# Nanobody mutations at the interface with a bacterial nucleotidyltransferase domain-containing protein

The target is a bacterial nucleotidyltransferase domain-containing protein: MTDRDRDIARQFKAVIERCGVPVVKLILYGSRARGDATDESDLDLMVVLESADPDFDEAVERVAWQVGFDSGIVVSTVVFTRDELEKSPLRCSPFVNTVQREGIAV

Starting nanobody, numbered sequentially along the chain: EVQLVESGGGLVQAGGSLRLSCAASGSTSNIREQRWYRQAPGKQRELVASILWSGDVKYVDSVKGRFTISRDNAENTLYLQMNSLKPEDTAVYYCWDWIKPGIHHHYWGQGTQVTVSS

The two are predicted to dock like this:
């Protein structure tokens, strides 16, 4: 993960928090977290929220679109609640396990 | 599985217009974002325009005022109207769709050639 990747992720987080999205944590994962990304690689973010709401999902997607376009990359987001990751069958999924293993908190 | 097929490319003189289409087939009920990219010979593929699920659009500066991205949800078709074409617009144009459900469902078309003669 480069300093630029971290700055983009922090900008994304700050903007969604300012929109009232209840962010618990933001995790950068994928090739940029592993260190095998190219300049064209997606910036992959897991957004962990306190609670679910369609308006929060839309805000996350809109800000990712804005920040990604302005940065010249694809900012790809997946959204989970804290409860989904801690108390549901999703906590055992290969995807969640991979993010927990390789992800970097921002 | 989604397949994207671009059409509408061709040869046009500078100052001319073309409309590109990108027809989607398959499970397209939840498109979140669609983009047009282009790639000139020997260059990196570059973003041209984007449309969000809300209908909001963005363009790179080099095409603002000349190109219009739009979509027809009933026909599952993305469009790029290209006016006042310049030789530097010569490229293969690709559509790109982000579709839910699932994680990382990004789909690419095969591309359509646009050639603008001076």
């Amino acid at each position: 993960m480069t300093d630029r990747d971290r700055d983009i992720a922090r900008q994304f987080k700050a903007v969604i928090e300012r929109c009232g999205v209840p962010v618990v944590k933001l995790i950068l994962y994928g090739s940029r977290a592993r260190g095998d990304a190219t300049d064209e690689s997606d910036l992959d973010l897991m957004v962990v929220l306190e609670s679910a709401d369609p308006d929060f999902d839309e805000a996350v997607e809109r800000v990712a679109w804005q920040v990604g376009f302005d940065s010249g990359i694809v900012v790809s987001t997946v959204v989970f609640t804290r409860d989904e990751l801690e108390k549901s069958p999703l906590r055992c999924s290969p995807f969640v396990n991979t993010v927990q293993r390789e992800g970097i908190a921002v | 599985e989604v397949q994207l097929v671009e059409s509408g490319g061709g040869l046009v003189q500078a100052g001319g217009s073309l409309r590109l289409s990108c027809a989607a087939s398959g499970s397209t009920s939840n498109i979140r974002e669609q983009r047009w990219y282009r790639q000139a010979p020997g260059k990196q593929r570059e973003l041209v325009a984007s449309i969000l699920w809300s209908g909001d659009v963005k363009y790179v500066d080099s095409v603002k005022g000349r190109f219009t991205i739009s979509r027809d949800n009933a026909e599952n078709t993305l469009y790029l109207q290209m006016n006042s074409l310049k030789p530097e617009d010569t490229a293969v144009y690709y559509c790109w769709d982000w579709i839910k459900p699932g994680i990382h469902h990004h789909y690419w078309g095969q591309g359509t050639q646009v050639t603008v003669s001076s």

All structures and effects described here are computed predictions, and none is confirmed by experiment.

## CDR1 and CDR2 contacts

With W53E in CDR2, predicted binding comes out about equal to that of the starting nanobody, which remains the template for further mutations. Binder Trp53 lies against target Glu58 and hydrogen-bonds to Glu61, whereas the glutamate finds no lasting partner. Binder Arg32 and Leu52 also lose contacts, but new packing by binder Val60 and Trp98 may compensate.

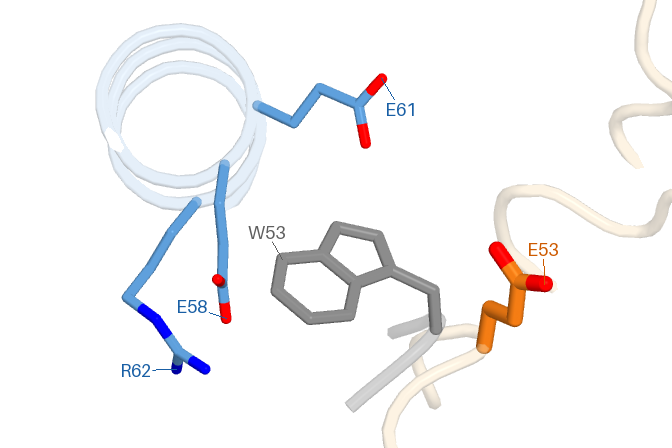
W53E beside target Glu58, Glu61 and Arg62, with the old side chain gray, the new one orange and target residues blue. Each close-up shows one of several predicted models, with close polar atoms joined by dashes; the text counts only contacts that most of the models share.

The next design carries R35V in CDR1, and predicted binding is greatly diminished. Binder Arg35 only grazes target Ile73 and Val74, yet with valine the nanobody cannot be placed reliably on the target. Such light contacts do not explain so large a loss.

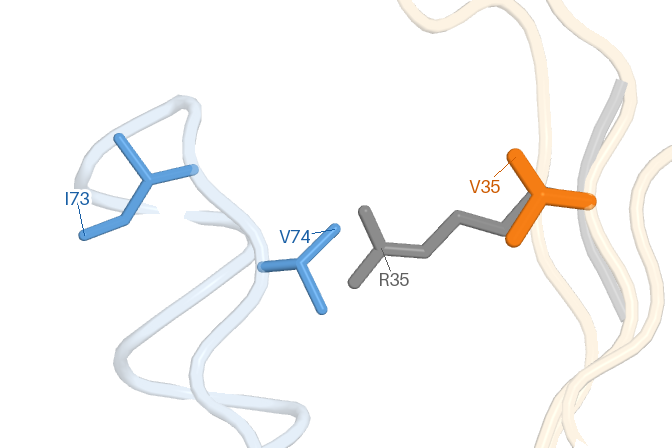
R35V laid onto the template's pose, with target Ile73 and Val74.

L52Y in CDR2 seems to hurt modelled binding. Like leucine, the tyrosine rests against target Arg62 and Trp65, and it adds hydrogen bonds to Glu58 and the Arg62 backbone. New salt bridges appear elsewhere, while binder Trp53 loses its hydrogen bond to target Glu61. The larger ring may fit less well despite the added polar contacts.

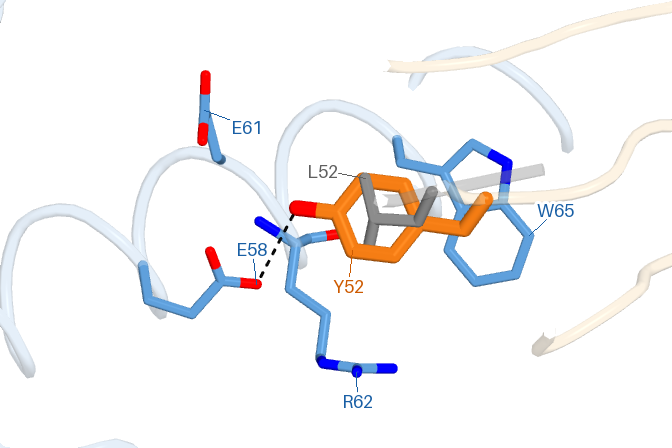
L52Y with target Glu58, Glu61, Arg62 and Trp65.

## The CDR3 face and target Arg62

Judged against the template, the W98Y+P101R design has a firmer predicted hold on the target, and it becomes the new template. In CDR3, Trp98 only brushes target Glu61 and Thr77, whereas Tyr98 sits against Val74 and hydrogen-bonds to Ser76 on a target strand. Neither proline nor arginine at binder position 101 keeps a stable contact. Elsewhere, binder Val60 meets target Phe69, while binder Lys100 and Ile103 lose target Glu61 and Phe95, respectively. The contacts point to the tyrosine, but this design cannot separate the two mutations.

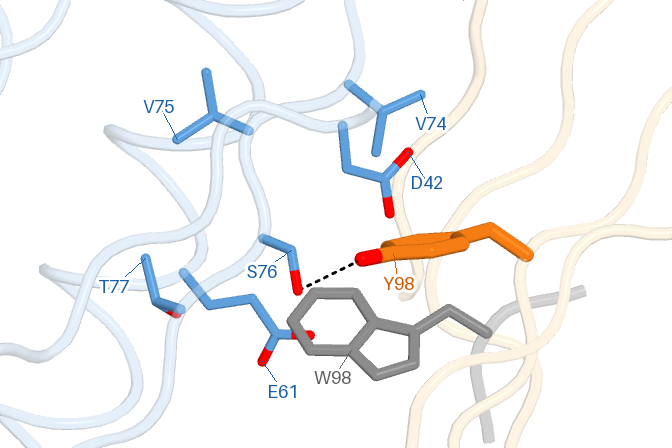
W98Y with target Asp42, Glu61 and Val74 through Thr77.

With D56N in CDR2, computed binding comes out weaker than for the template. Binder Asp56 forms a salt bridge with target Arg62 and touches Trp65. Asparagine, similar in size but neutral, keeps only the Trp65 contact, which suggests that the negative charge matters here.

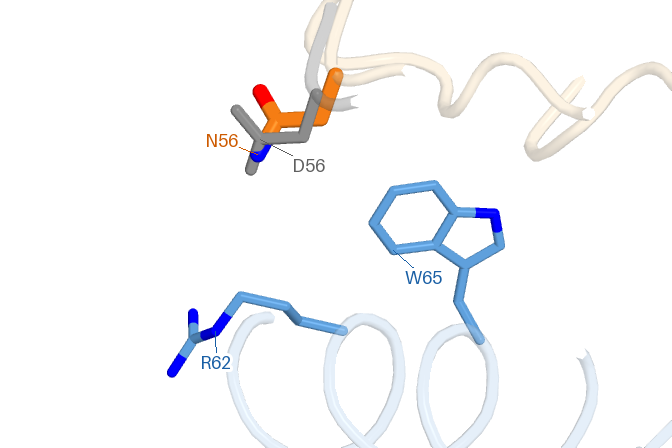
D56N with target Arg62 and Trp65.

Here H106Q in CDR3 is examined. Predicted binding is greatly enhanced, and the mutation is carried forward. Binder His106 hydrogen-bonds to Asp42 in a target loop and lies against target Val74, while glutamine retains only the hydrogen bond. A flexible amide may meet the carboxylate more comfortably, but the contacts do not account for the size of the gain.

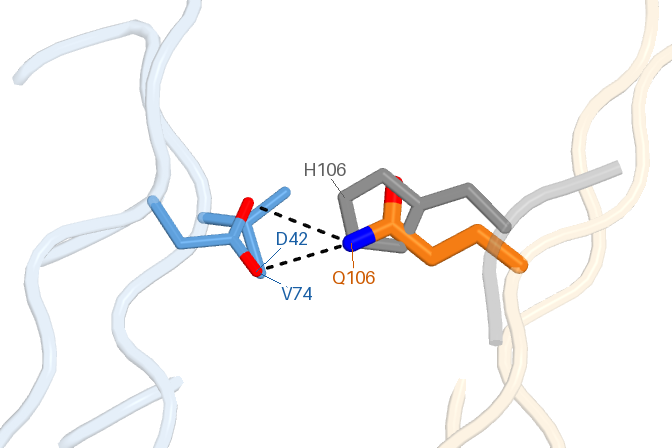
H106Q with target Asp42 and Val74.

## Around target Trp65 and Phe69

S50T in CDR2 seems to hurt predicted binding severely. Binder Ser50 hydrogen-bonds to target Trp65 and touches Phe69. Threonine keeps the bond but presses on Trp65 instead of Phe69, and the nanobody shifts. Binder Arg35 loses a hydrogen bond to the target Ile73 backbone, binder Lys58 its salt bridge with target Asp70, and binder Val60 its contact with target Phe69. There is apparently little room for even one extra methyl group.

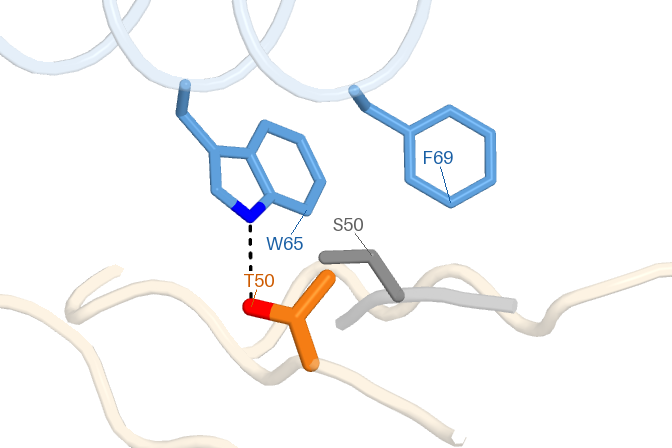
S50T with target Trp65 and Phe69.

Relative to the template, the modelled hold of the E33Y design is firmer, and this CDR1 mutation is kept. Binder Glu33 both touches and hydrogen-bonds to target Trp65. Tyrosine keeps the packing without the bond, and the salt bridge from binder Lys100 to target Glu61 returns. An aromatic ring plausibly suits the indole of Trp65, and removing a negative charge may help near this acidic surface.

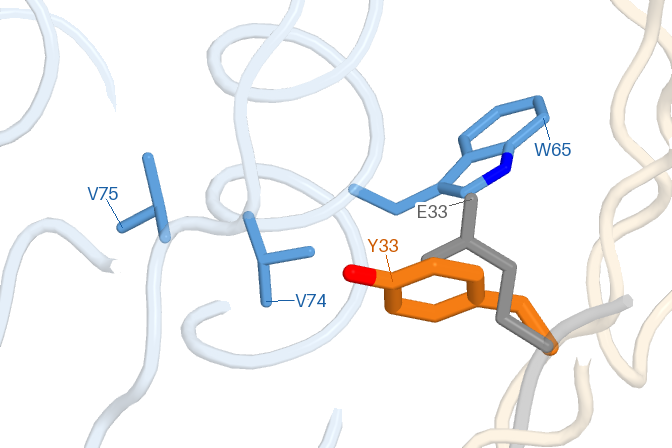
E33Y with target Trp65, Val74 and Val75.

With L52N, predicted binding comes out far weaker than for the template. Binder Leu52 spans target Arg62 and Trp65, but asparagine reaches only Trp65. Binder Trp53 and Ser54 gain hydrogen bonds to target Glu58 and Arg62, respectively, while binder Val60 leaves target Phe69. As with tyrosine at this position, extra polar contacts appear to be a poor exchange for the nonpolar fit of leucine.

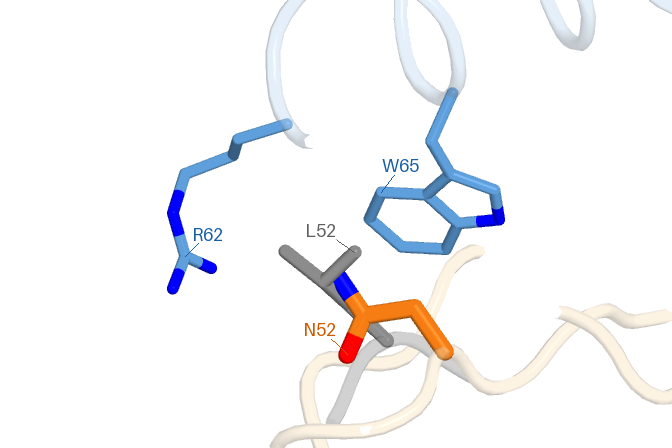
L52N with target Arg62 and Trp65.

The next mutation is S50N, and computed binding is sharply diminished. In the current template, binder Ser50 nestles against both target Trp65 and Phe69 while hydrogen-bonding to Trp65. Asparagine can also form hydrogen bonds, but no dependable arrangement of the complex emerges, probably because the side chain is too large.

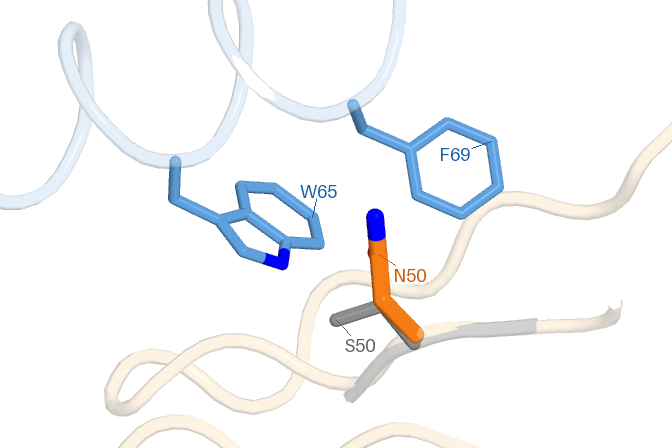
S50N laid onto the template's pose, with target Trp65 and Phe69.

S50I seems to do great harm to predicted binding. Isoleucine removes the hydroxyl that bonds to target Trp65 and adds branched bulk near Phe69, and the nanobody's placement is too uncertain to assign new contacts. Polar and nonpolar replacements of binder Ser50 fare similarly, so size is the likely common cause.

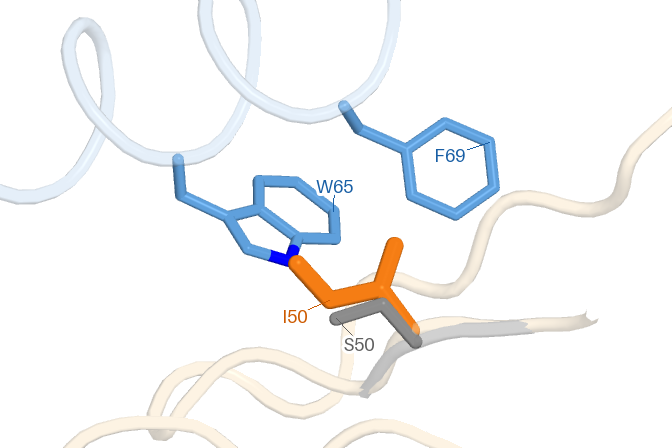
S50I laid onto the template's pose, with target Trp65 and Phe69.

## Charged helix residues and the neighbouring strand

Compared with the template, the K58H design has a far looser predicted hold. Lys58 in CDR2 runs along target Trp65 and Phe69 and forms a salt bridge with Asp70. With histidine, the complex has no trustworthy geometry. The shorter, mostly neutral ring presumably cannot supply both the long nonpolar stem and the charged tip of lysine.

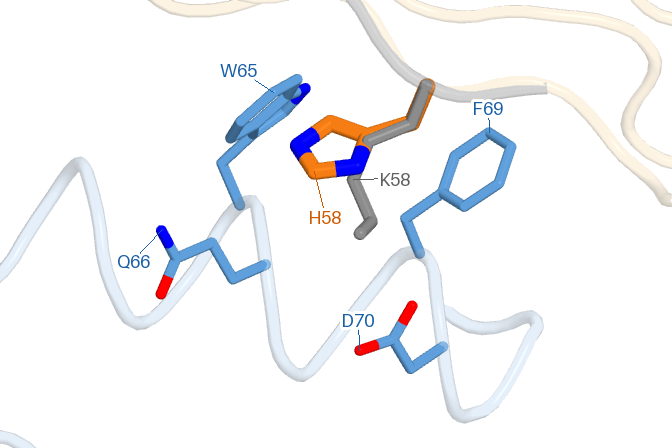
K58H laid onto the template's pose, with target Trp65, Gln66, Phe69 and Asp70.

With D56W, modelled binding comes out weaker than for the template. Tryptophan lies against target Arg62 and Trp65 but cannot replace the aspartate's salt bridge with Arg62. The bridge between binder Lys100 and target Glu61 also disappears. Added bulk does not appear to make up for the missing charge.

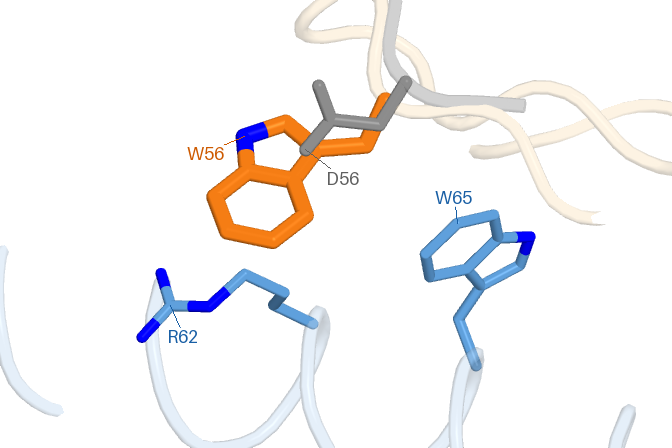
D56W with target Arg62 and Trp65.

Here Y98R in CDR3 is examined, and predicted binding is diminished. In this template, binder Tyr98 rests on target Val74, and arginine exchanges that contact for a hydrogen bond to target Ser76. Covering the nonpolar valine therefore seems more useful than bonding to the serine alone.

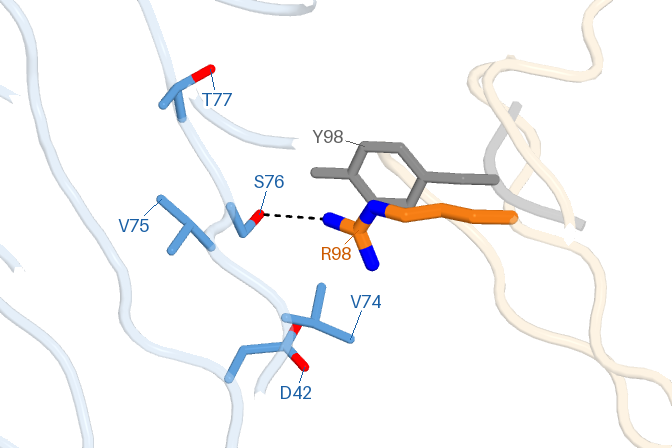
Y98R with target Asp42 and Val74 through Thr77.

D56L+Y59E, both in CDR2, seems to hurt computed binding badly. Leucine stays against target Trp65 but gives up the salt bridge with Arg62. Binder position 59 only skims target Phe69, whether it holds tyrosine or glutamate. The lost bridge probably contributes, as in the other Asp56 mutations, but the share of each change is unknown.

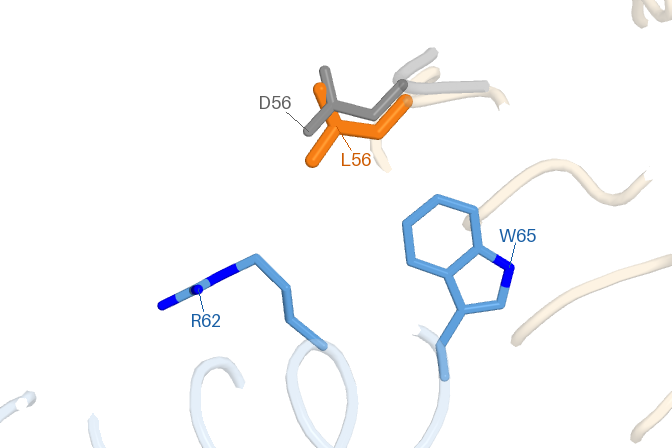
D56L with target Arg62 and Trp65.

Judged against the template, the expected hold of the L52F+D56L design is far looser. Binder Leu52 and Asp56 both engage target Arg62 and Trp65, and replacing them together leaves no reliable bound structure. A larger ring at 52 and a missing charge at 56 could each contribute, though neither mutation is tested alone.

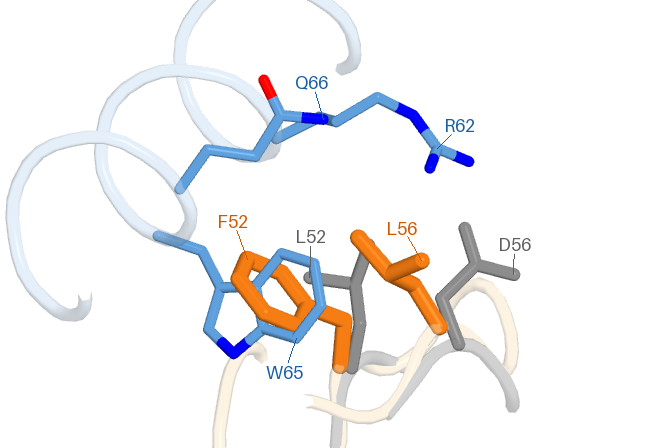
L52F+D56L laid onto the template's pose, with target Arg62, Trp65 and Gln66.

## The whole interface

The best design carries E33Y+W98Y+P101R+H106Q. It is predicted to bind far more strongly than the starting nanobody, and its interface is modelled with confidence.

Its sequence is: EVQLVESGGGLVQAGGSLRLSCAASGSTSNIRYQRWYRQAPGKQRELVASILWSGDVKYVDSVKGRFTISRDNAENTLYLQMNSLKPEDTAVYYCWDYIKRGIHHQYWGQGTQVTVSS

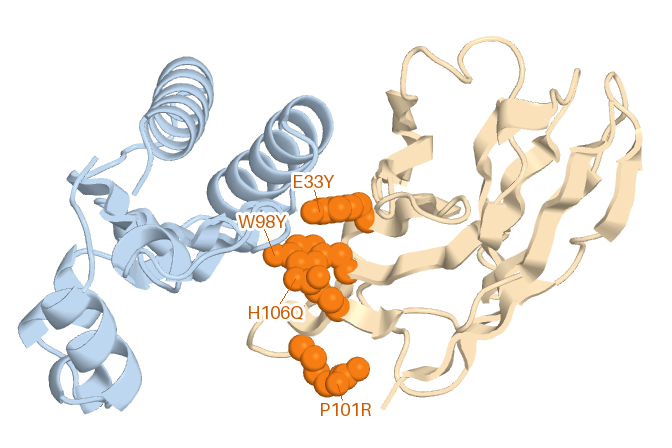
The final complex, with the target pale blue, the binder pale orange and side chains that differ from the start as orange spheres.

The predictions favor a binder that fits closely around the target helix bearing Arg62, Trp65 and Phe69. On the binder, this means a small serine at 50, a nonpolar leucine at 52 and an aromatic tyrosine at 33, with framework Leu47 and Val60 against target Phe69. Complementary charges flank this patch: binder Asp56 pairs with target Arg62, and binder Lys58 with target Asp70. Binder Arg32 and Lys100 both pair with target Glu61, although neither is mutated directly.

Beside the helix, the predictions favor binder Tyr98 alongside Trp96 over target Val74, glutamine at 106 facing target Asp42, and arginine at 35 reaching the backbone of target Ile73. Binder position 53 tolerates glutamate in the starting nanobody, and the contribution of binder Arg101 is unresolved.

The changes predicted to be worth avoiding on the binder are enlarging Ser50, removing the charge of Asp56, making Leu52 polar or bulkier, replacing Tyr98 with arginine, and exchanging Arg35 or Lys58 for a shorter, neutral side chain. Several designs gain hydrogen bonds yet lose predicted binding strength, so new polar contacts seem worthwhile only if the existing packing and charge pairing survive.